A valine in a helix, flanked by a glutamine and an arginine and followed by a short threonine loop, lay at the centre of the site that an antibody Fv covered on this helix-turn-helix domain protein from Chitinophagaceae. Structures and binding effects alike came from building and assessing computer models, and none was measured.

Target sequence: MRKRRPSARRPIAQELSAAETEKLLNKIGKALKNKRQVRTTLESFSYEINVSRSAMTRYESGGDMYLSTFLKLLHGLDIKPEEFFKDV

Starting Fv: VH: EVQLVESGPALVKPTQTLTLTCSFSGFSVSTGVVLISWIRQPPGKALEWLALITLIDVVEYITYSSSLKTRLTISKDTSKSQVVLTMTNMDPVDTATYYCARLPLDDEKNAFYYDLWGRGTLVTVSS VL: QPVLTQPPSASGTPGQRVTISCSGSSSNIRIHGVSWYQQVPGTAPKLLIYGNSTRPSGVPDRFSGSKSATSASLAISGLQSEDEADYYCAALILIGKEGIVFGGGTKLTVL

Folding the sequences together gives this model.
């Protein structure tokens, strides 16, 4: 008969902190801006993918976004996700 | 002094490969993101964009005119301050003045534009 | 490929104001980031206007640009004989794998 004891403290996998999350989002935003700005202008891109210019500025500055929004941005730039993350 | 200078053969026979070199001076690739385009102009006709390339390795991007894509290759050697265009299978209709031009990246200006042009080099394709 | 349409020619007399139009081949094509170039015969193009209406340093203020959603216009006021040249518009029309699209050019004659 296997005895269940009260939950022992498991080794805690290192949690991604708010500060670490912000740094990663800034890296993603910078990479997104770098790839967009050599391909097209912010105005033209925002119009083509139907995302506001202010939203695009926020994303390129490290703002959080839904994954579906991110994939829409990459599709608009004709970039596969695996190619994008080589630069992050 | 900031300048771009095109060089290459003045005469090419049909089917041969054209190689053009754009030599740039007076500006640094480390001061901002700069792109170089090749643009041609047949005699008496309009400007036609051919290809562009980024001058920095951190943001590498190359693209070509869709109608000429299979014939064009653009490359750079920033240690020599050069951009090279290769165009295969030349034909008399490719006779044109070939320009290289600088596209400075400035997102605040929200525009793509060529602020610096070379003098151009005339390439005649004739048997 | 989308084509930017310009009138093939334009003319004016010294002191007049002349406009040169640039429009997409379809009324639904939006034009972005219009630039204008002056080309004196036998020379390379020179930038006159970028970002629809901005003059770079060294371009006289008698050159001005404007844009609607699907068209753009270059205006030259106080026309001078030295303004006789070819004029090209350029713009981003489509996001994708091509760079700037050039208009067909306008030959300006100063009478």
């Amino acid at each position: 008969m296997r005895k269940r004891r009260p939950s022992a403290r498991r080794p805690i996998a290192q949690e991604l902190s708010a500060a670490e999350t912000e740094k990663l989002l800034n890296k993603i935003g910078k990479a997104l801006k770098n790839k967009r700005q050599v391909r097209t202008t912010l105005e033209s891109f925002s119009y083509e993918i139907n995302v506001s210019r202010s939203a695009m500025t926020r994303y390129e500055s490290g703002g959080d976004m839904y994954l579906s929004t991110f994939l829409k941005l990459l599709h608009g730039l004709d970039i596969k996700p695996e190619e994008f993350f080589k630069d992050v | 002094e900031v300048q771009l200078v095109e060089s290459g053969p003045a005469l090419v026979k049909p089917t041969q490969t054209l190689t053009l070199t754009c030599s740039f001076s007076g500006f640094s690739v480390s001061t901002g993101v700069v792109l170089i385009s090749w643009i041609r102009q047949p005699p008496g006709k309009a400007l036609e964009w051919l290809a562009l390339i980024t001058l920095i390795d951190v943001v590498e991007y190359i693209t070509y005119s869709s109608s000429l894509k299979t014939r064009l290759t653009i490359s750079k050697d920033t240690s020599k301050s050069q951009v090279v265009l290769t165009m295969t299978n030349m034909d008399p209709v490719d006779t044109a003045t070939y320009y290289c031009a600088r596209l400075p990246l400035d997102d605040e200006k929200n525009a793509f534009y060529y602020d610096l042009w070379g003098r151009g080099t005339l390439v005649t394709v004739s048997s | 490929q989308p084509v930017l349409t310009q009138p093939p020619s334009a003319s004016g007399t010294p002191g007049q104001r002349v406009t040169i139009s640039c429009s997409g081949s379809s009324s639904n094509i939006r034009i972005h980031g219009v630039s204008w170039y002056q080309q004196v015969p036998g020379t390379a193009p020179k930038l006159l206007i970028y970002g629809n209406s901005t003059r770079p340093s060294g371009v006289p203020d008698r050159f001005s640009g404007s844009k609607s959603a699907t068209s753009a216009s270059l205006a030259i006021s106080g026309l001078q004989s030295e303004d006789e040249a070819d004029y090209y518009c350029a713009a981003l029309i489509l996001i994708g794998k091509e760079g700037i699209v050039f208009g067909g050019g306008t030959k300006l004659t100063v009478l």

Numbering runs sequentially along each chain, with no antibody scheme. Binder residues are marked VH or VL, and unmarked residues belong to the target. The central valine, V38, was initially surrounded by VH side chains, while VL lay over T40, T41, S44 and Y47. Each variant was made from the incumbent, the best design so far, and compared with it.

The first variant combined VH L35→F, VH F112→L and VL I95→F. VH L35 in CDR-H1 had grazed V38, VH F112 in CDR-H3 had lain along V38, R39, T40 and T41, and VL I95 in CDR-L3 had no lasting contact. The result was a predicted loss. VH F35 packed on V38, but neither VH L112 nor VL F95 held on to the target. Leucine probably lacked the reach and flat face of the ring it replaced.

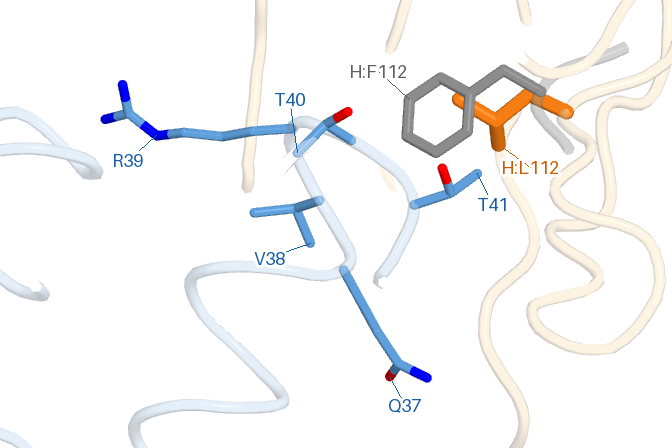
VH F112→L beside target Q37 to T41, with the old side chain gray, the new one orange and the target's residues blue. Each close-up shows one of several predicted models, with close polar atoms joined by dashes; the discussion ignores those that don't recur across predictions.

Next came VH D107→E, VH E108→S and VL H32→N. In CDR-H3, VH D107 had packed on K33 and formed a salt bridge with R36, close to the like charge of E60, while VH E108 had no steady partner. VL H32 in CDR-L1 had rested on S44. The prediction was essentially unchanged, and the incumbent stayed. VH E107 kept the K33 contact and the salt bridge, suggesting that either acid could serve here. VH S108 remained unengaged, and VL N32 only brushed E43 and S44.

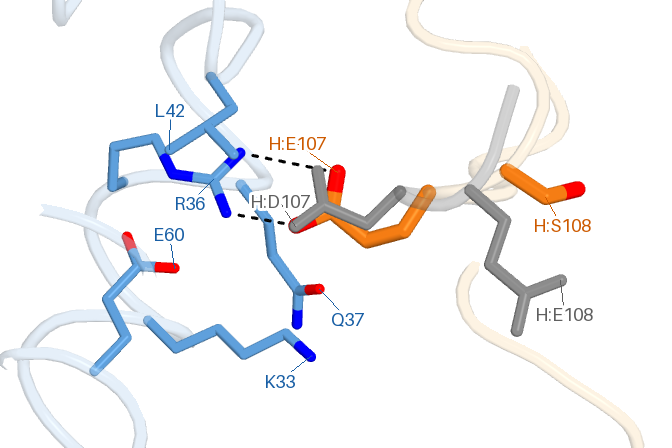
VH D107→E and VH E108→S, with target K33, R36, Q37, L42 and E60.

The third variant carried VH D107→F, VH N110→Q and VL K97→A. Besides the acid paired with R36, this replaced a CDR-H3 asparagine that hydrogen-bonded to E43 and to the backbone of L42 and E43, and a CDR-L3 lysine that skimmed D78. It came out far behind in the prediction, with no reliable placement on the target. Phenylalanine cannot form a salt bridge, and a longer amide may have misaligned the hydrogen bonds, but the effects could not be separated.

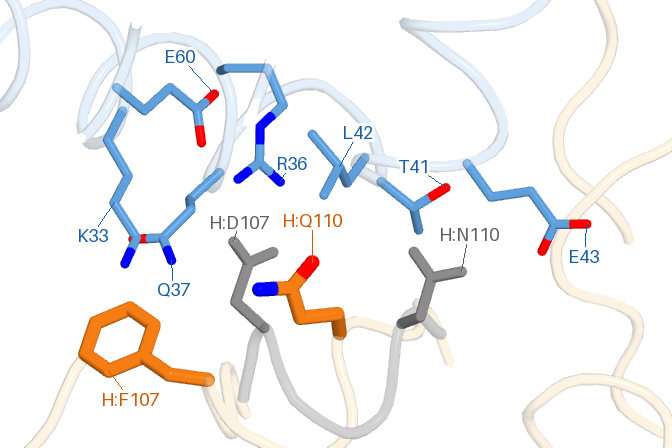
VH N110→Q and VH D107→F, with target residues including R36, L42 and E43.

VH V59→W, VH F112→N and VL H32→N were then tried together. VH V59 in CDR-H2 had touched N34 and V38, VH F112 had covered V38 to T41, and VL H32 had met S44. The modelled interaction became much weaker, and the arrangement of the complex was uncertain. Crowding by tryptophan and removal of the phenyl ring were both plausible causes.

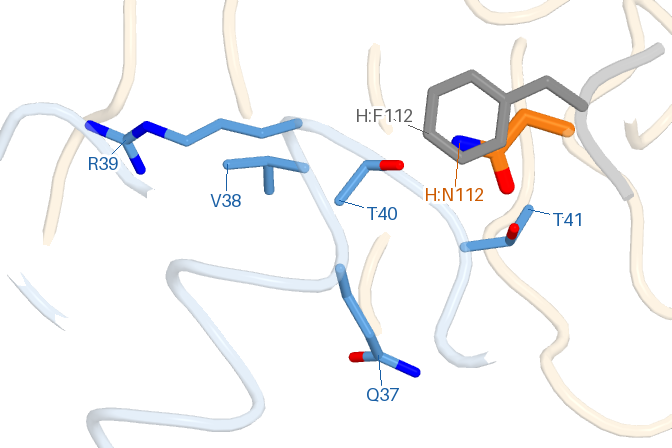
VH F112→N beside target Q37 to T41.

The fifth variant altered three neighbours of V38 through VH T54→I, VH Y61→D and VH L105→V. In CDR-H2, VH T54 had touched V38 alone and VH Y61 had also reached R39, while VH L105 in CDR-H3 had packed on Q37 and V38. This design was expected to be a weaker binder. VH I54 still met V38, and VH D61 packed there and on N34 while forming a salt bridge with K35. However, VH D61 left R39 and approached the like-charged D87, and VH V105 kept only Q37. The new ion pair apparently did not repay the rearranged packing.

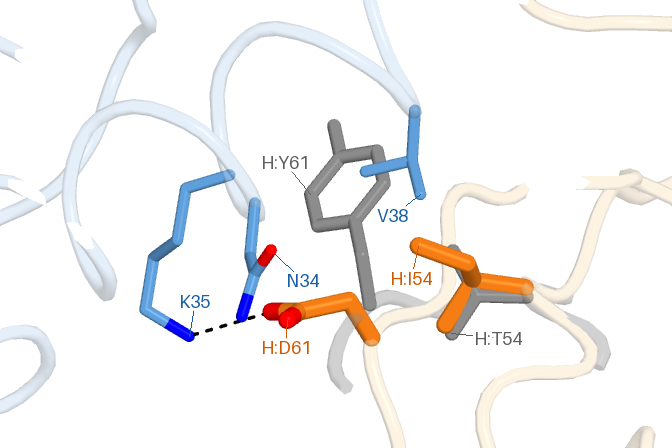
VH Y61→D and VH T54→I near target N34, K35 and V38, with the old binder laid onto the new pose.

Another combination was VH L35→A, VH F112→I and VL I95→F. Of the old residues, VH F112 had spanned V38 to T41, VH L35 had scarcely reached V38, and VL I95 had been free. The variant fell behind in the prediction and gave no trustworthy pose. As in the first variant, an aliphatic side chain seemed a poor substitute for the ring, although both also contained VL F95.

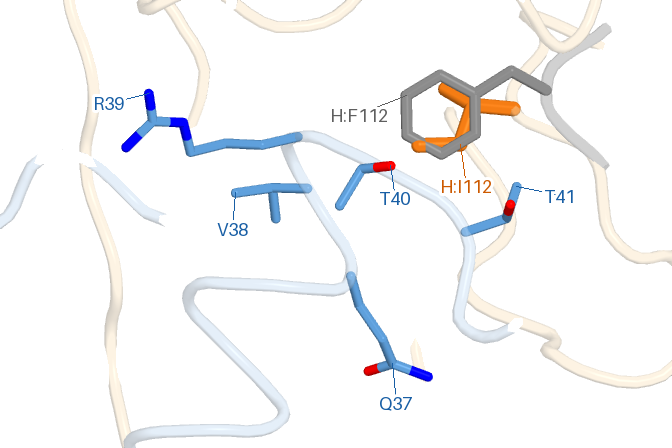
VH F112→I beside target Q37 to T41.

The seventh variant joined VH L35→F to VL L92→I and VL I95→V. VL L92 in CDR-L3 had packed on T40 and T41, whereas the other two residues had contributed little or no contact. Predicted binding stayed about level, so nothing was carried forward. The Fv shifted, with VH F35 on V38 and VL V95 on R39, T40 and L77. Meanwhile VL I92 disengaged, and VH L105 and VH F112 left V38. The new packing may simply have balanced the old.

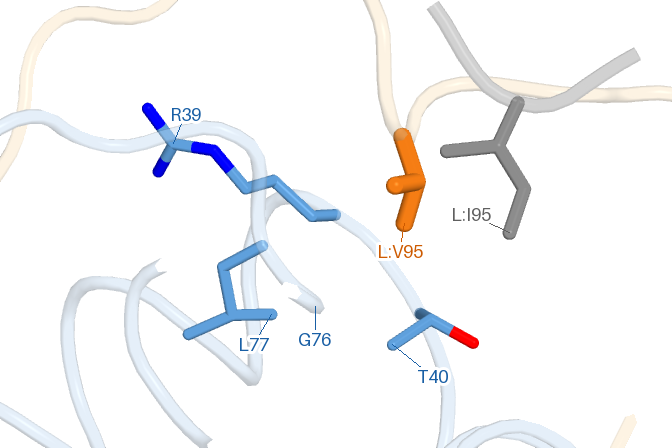
VL I95→V near target R39, T40, G76 and L77, with the old binder laid onto the new pose.

VH D107→G was next combined with VL R30→H and VL H32→L. The aspartate had engaged K33 and R36, and the two CDR-L1 residues had rested on Y47 and S44, respectively. A large predicted loss followed, and no dependable complex emerged. Glycine removed the charge and could have loosened CDR-H3, though the VL substitutions may also have mattered.

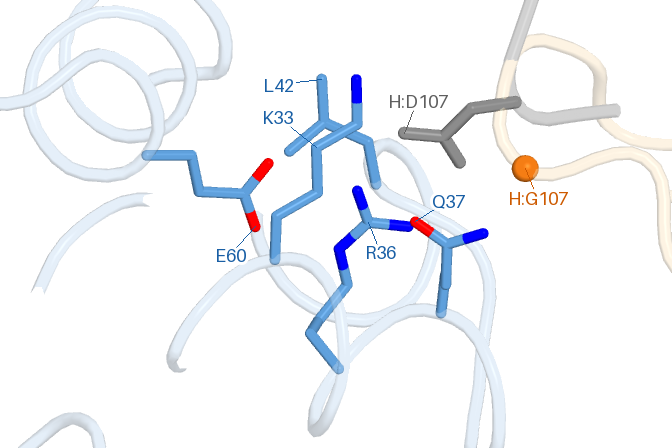
VH D107→G, with target K33, R36, Q37, L42 and E60.

The ninth variant comprised VL R30→G, VL H32→N and VL L92→Y. These positions had packed on Y47, on S44, and on T40 and T41, respectively. The modelled interaction grew stronger, and this design became the incumbent. In a shifted pose, VL N32 hydrogen-bonded to T40, T41 and the T41 backbone, and through its own backbone to S44. VL G30 and VL Y92 made no steady contact, but VL L94 now reached R39 and VL I95 reached R39 and T40. A small amide suits a loop rich in hydroxyl groups. Yet the same asparagine had appeared earlier without a predicted gain, so its bonds probably depended on the accompanying substitutions and the new pose.

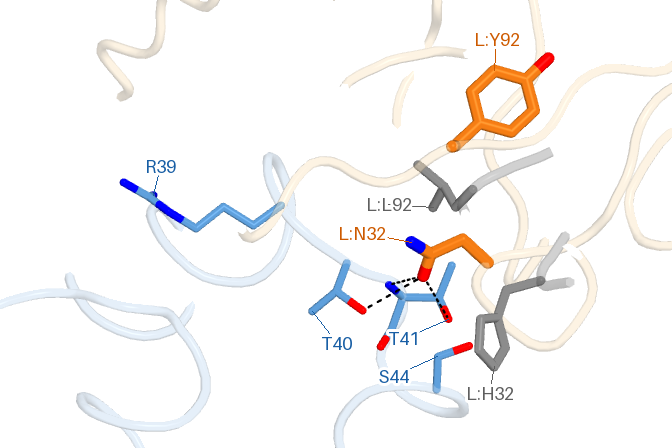
VL H32→N and VL L92→Y near target R39, T40, T41 and S44, with the old binder laid onto the new pose.

On this background came VH Y61→F, VH L105→V and VL L94→D. VH Y61 had touched V38 and R39, VH L105 had touched Q37 and V38, and VL L94 in CDR-L3 had leaned on R39. The variant was expected to bind much more weakly. VL D94 formed a salt bridge with R39, but VH F61 lost that arginine, and neither VH V105 nor VH F112 packed on V38. Again, an added ion pair seemed unable to offset thinner packing.

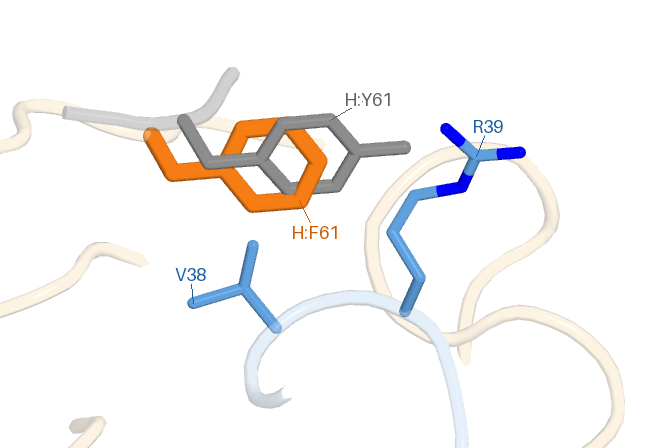
VH Y61→F beside target V38 and R39.

The eleventh variant introduced VH V59→I, VH Y61→R and VH L105→F, where the old side chains had met N34, V38 and R39, and Q37 and V38, respectively. It finished far behind in the prediction, with its position on the target unresolved. An arginine near K35 and R39 could have been repelled, and the larger hydrophobic residues may have fitted poorly.

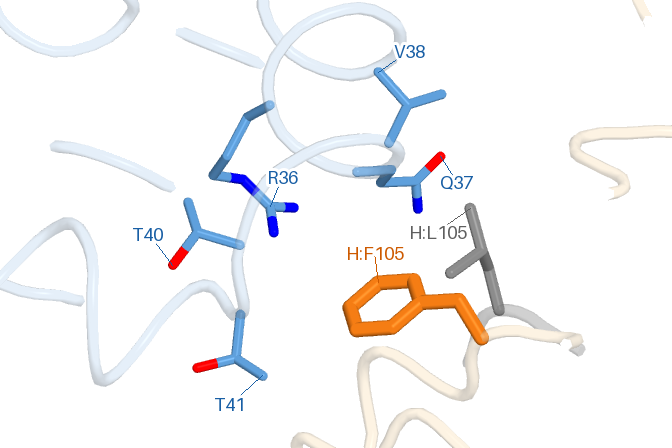
VH L105→F, with target R36, Q37, V38, T40 and T41.

Three CDR-H3 substitutions followed: VH L105→F, VH A111→G and VH F112→Y. The leucine had packed on Q37 and V38, the alanine had grazed T41, and the phenylalanine had spanned V38 to T41. The predicted loss was large. VH F105 kept only Q37, and VH G111 stayed barely in touch with T41. VH Y112 hydrogen-bonded to the T40 backbone but left V38 and R39. The pose also moved, and VL N32 lost its bonds to T40 and the T41 backbone, suggesting that extra bulk in CDR-H3 had disturbed the fit of VL as well.

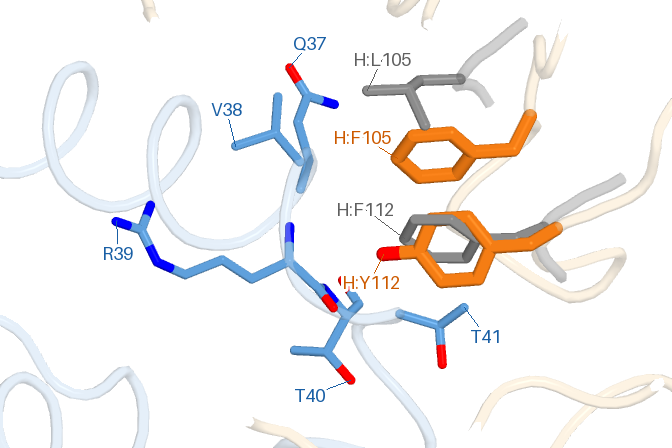
VH F112→Y and VH L105→F beside target Q37 to T41.

The thirteenth variant contained VH V33→I, VH I56→S and VH L105→N. VH V33 in CDR-H1 had only brushed Q37 and V38, VH L105 had packed on both, and VH I56 in CDR-H2 had no stable contact. This design came out ahead in the prediction and replaced the incumbent. VH I33 packed on Q37 and V38. VH N105 retained both contacts and added hydrogen bonds to the side chain and backbone of Q37. VH S56 stayed free, while nearby VH T54, VH V58 and VH V59 gained V38, N34 and K35, respectively. Asparagine resembles leucine in shape but can pair with a glutamine, which probably helped, as may the longer reach of isoleucine.

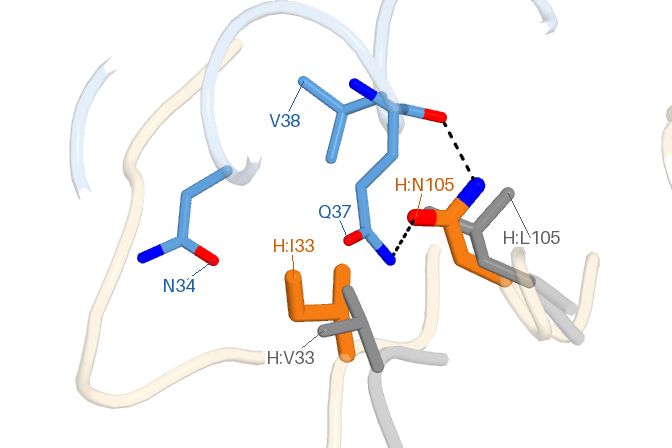
VH L105→N and VH V33→I near target N34, Q37 and V38.

The new incumbent then received VH D107→L, VL L94→V and VL I95→N. VH D107 by now formed salt bridges with both K33 and R36 and touched Q37. VL L94 lay on R39, and VL I95 on R39, T40 and L77. The modelled interaction weakened sharply. VH L107 packed on Q37 and V38 without any ion pairing, and VH N105 lost part of its bonding to Q37. VL V94 moved to Y47, and VL N95 barely reached E48. Giving up both the charge pairing and the CDR-L3 packing was the likely cost.

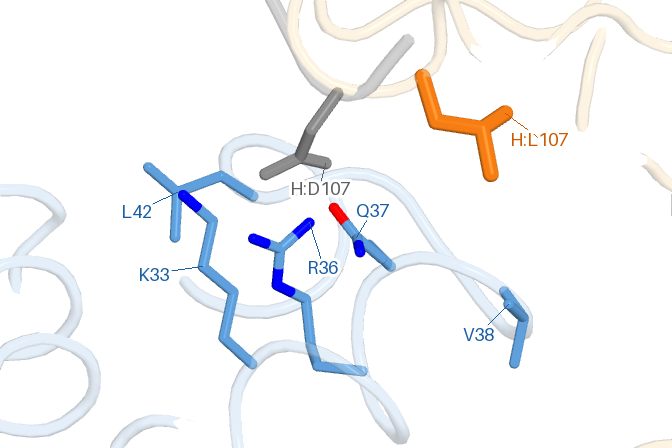
VH D107→L, with target K33, R36, Q37, V38 and L42.

The fifteenth variant combined VH Y61→M, VH D107→E and VL L94→F. The tyrosine had covered V38 and R39, the aspartate had paired with K33 and R36, and the leucine had touched R39. It was expected to be a far weaker binder. VH M61 kept both contacts and VL F94 added T40 and L77, but VH E107 paired only with R36, and VH N105 lost V38 and a hydrogen bond to Q37. Glutamate had been tolerated earlier, so either its length suited this pose less well or the other substitutions were responsible.

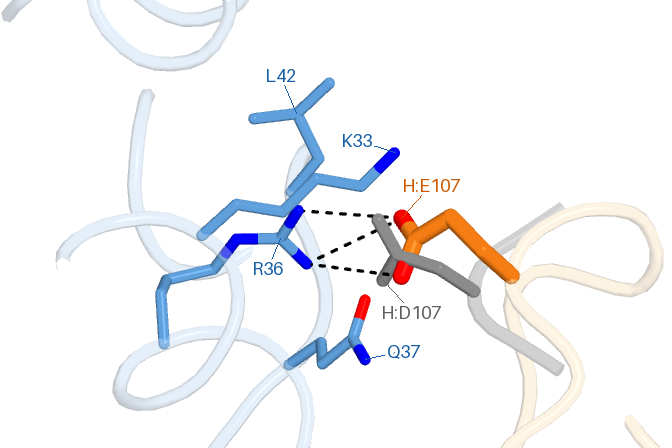
VH D107→E, with target K33, R36, Q37 and L42.

The thirteenth variant was therefore the best overall, far ahead of the start in the prediction and with a confidently modelled interface. It carried VL R30→G, VL H32→N and VL L92→Y, together with VH V33→I, VH I56→S and VH L105→N.

Final Fv: VH: EVQLVESGPALVKPTQTLTLTCSFSGFSVSTGIVLISWIRQPPGKALEWLALITLSDVVEYITYSSSLKTRLTISKDTSKSQVVLTMTNMDPVDTATYYCARLPNDDEKNAFYYDLWGRGTLVTVSS VL: QPVLTQPPSASGTPGQRVTISCSGSSSNIGINGVSWYQQVPGTAPKLLIYGNSTRPSGVPDRFSGSKSATSASLAISGLQSEDEADYYCAAYILIGKEGIVFGGGTKLTVL

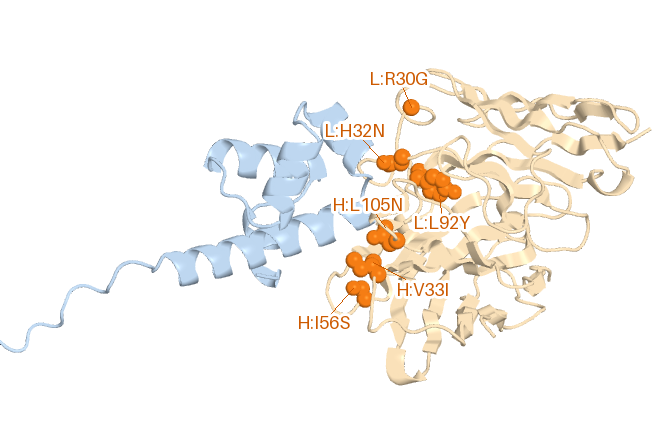
The whole final complex, with the target pale blue, the binder pale orange and the side chains that differ from the start as orange spheres.

For this target, the predictions favored close packing around V38 with matched polar groups on either side. The packing came from VH I33, VH T54, VH V59 and the rings of VH Y61 and VH F112, while aliphatic VL L94 and VL I95 covered R39. The polar positions favored an acid at VH 107, aspartate in the best design, facing K33 and R36. They also favored asparagines at VH 105 for Q37, at VH 110 for E43, and at VL 32 for T40, T41 and S44.

Because substitutions always came in groups, these preferences remained inferences. Still, every variant that replaced VH Y61 or VH F112, removed the charge at VH 107, or put valine or phenylalanine at VH 105 was predicted to bind more weakly. The models argued for avoiding those changes, and for not trading the packing on V38 and R39 for a new salt bridge.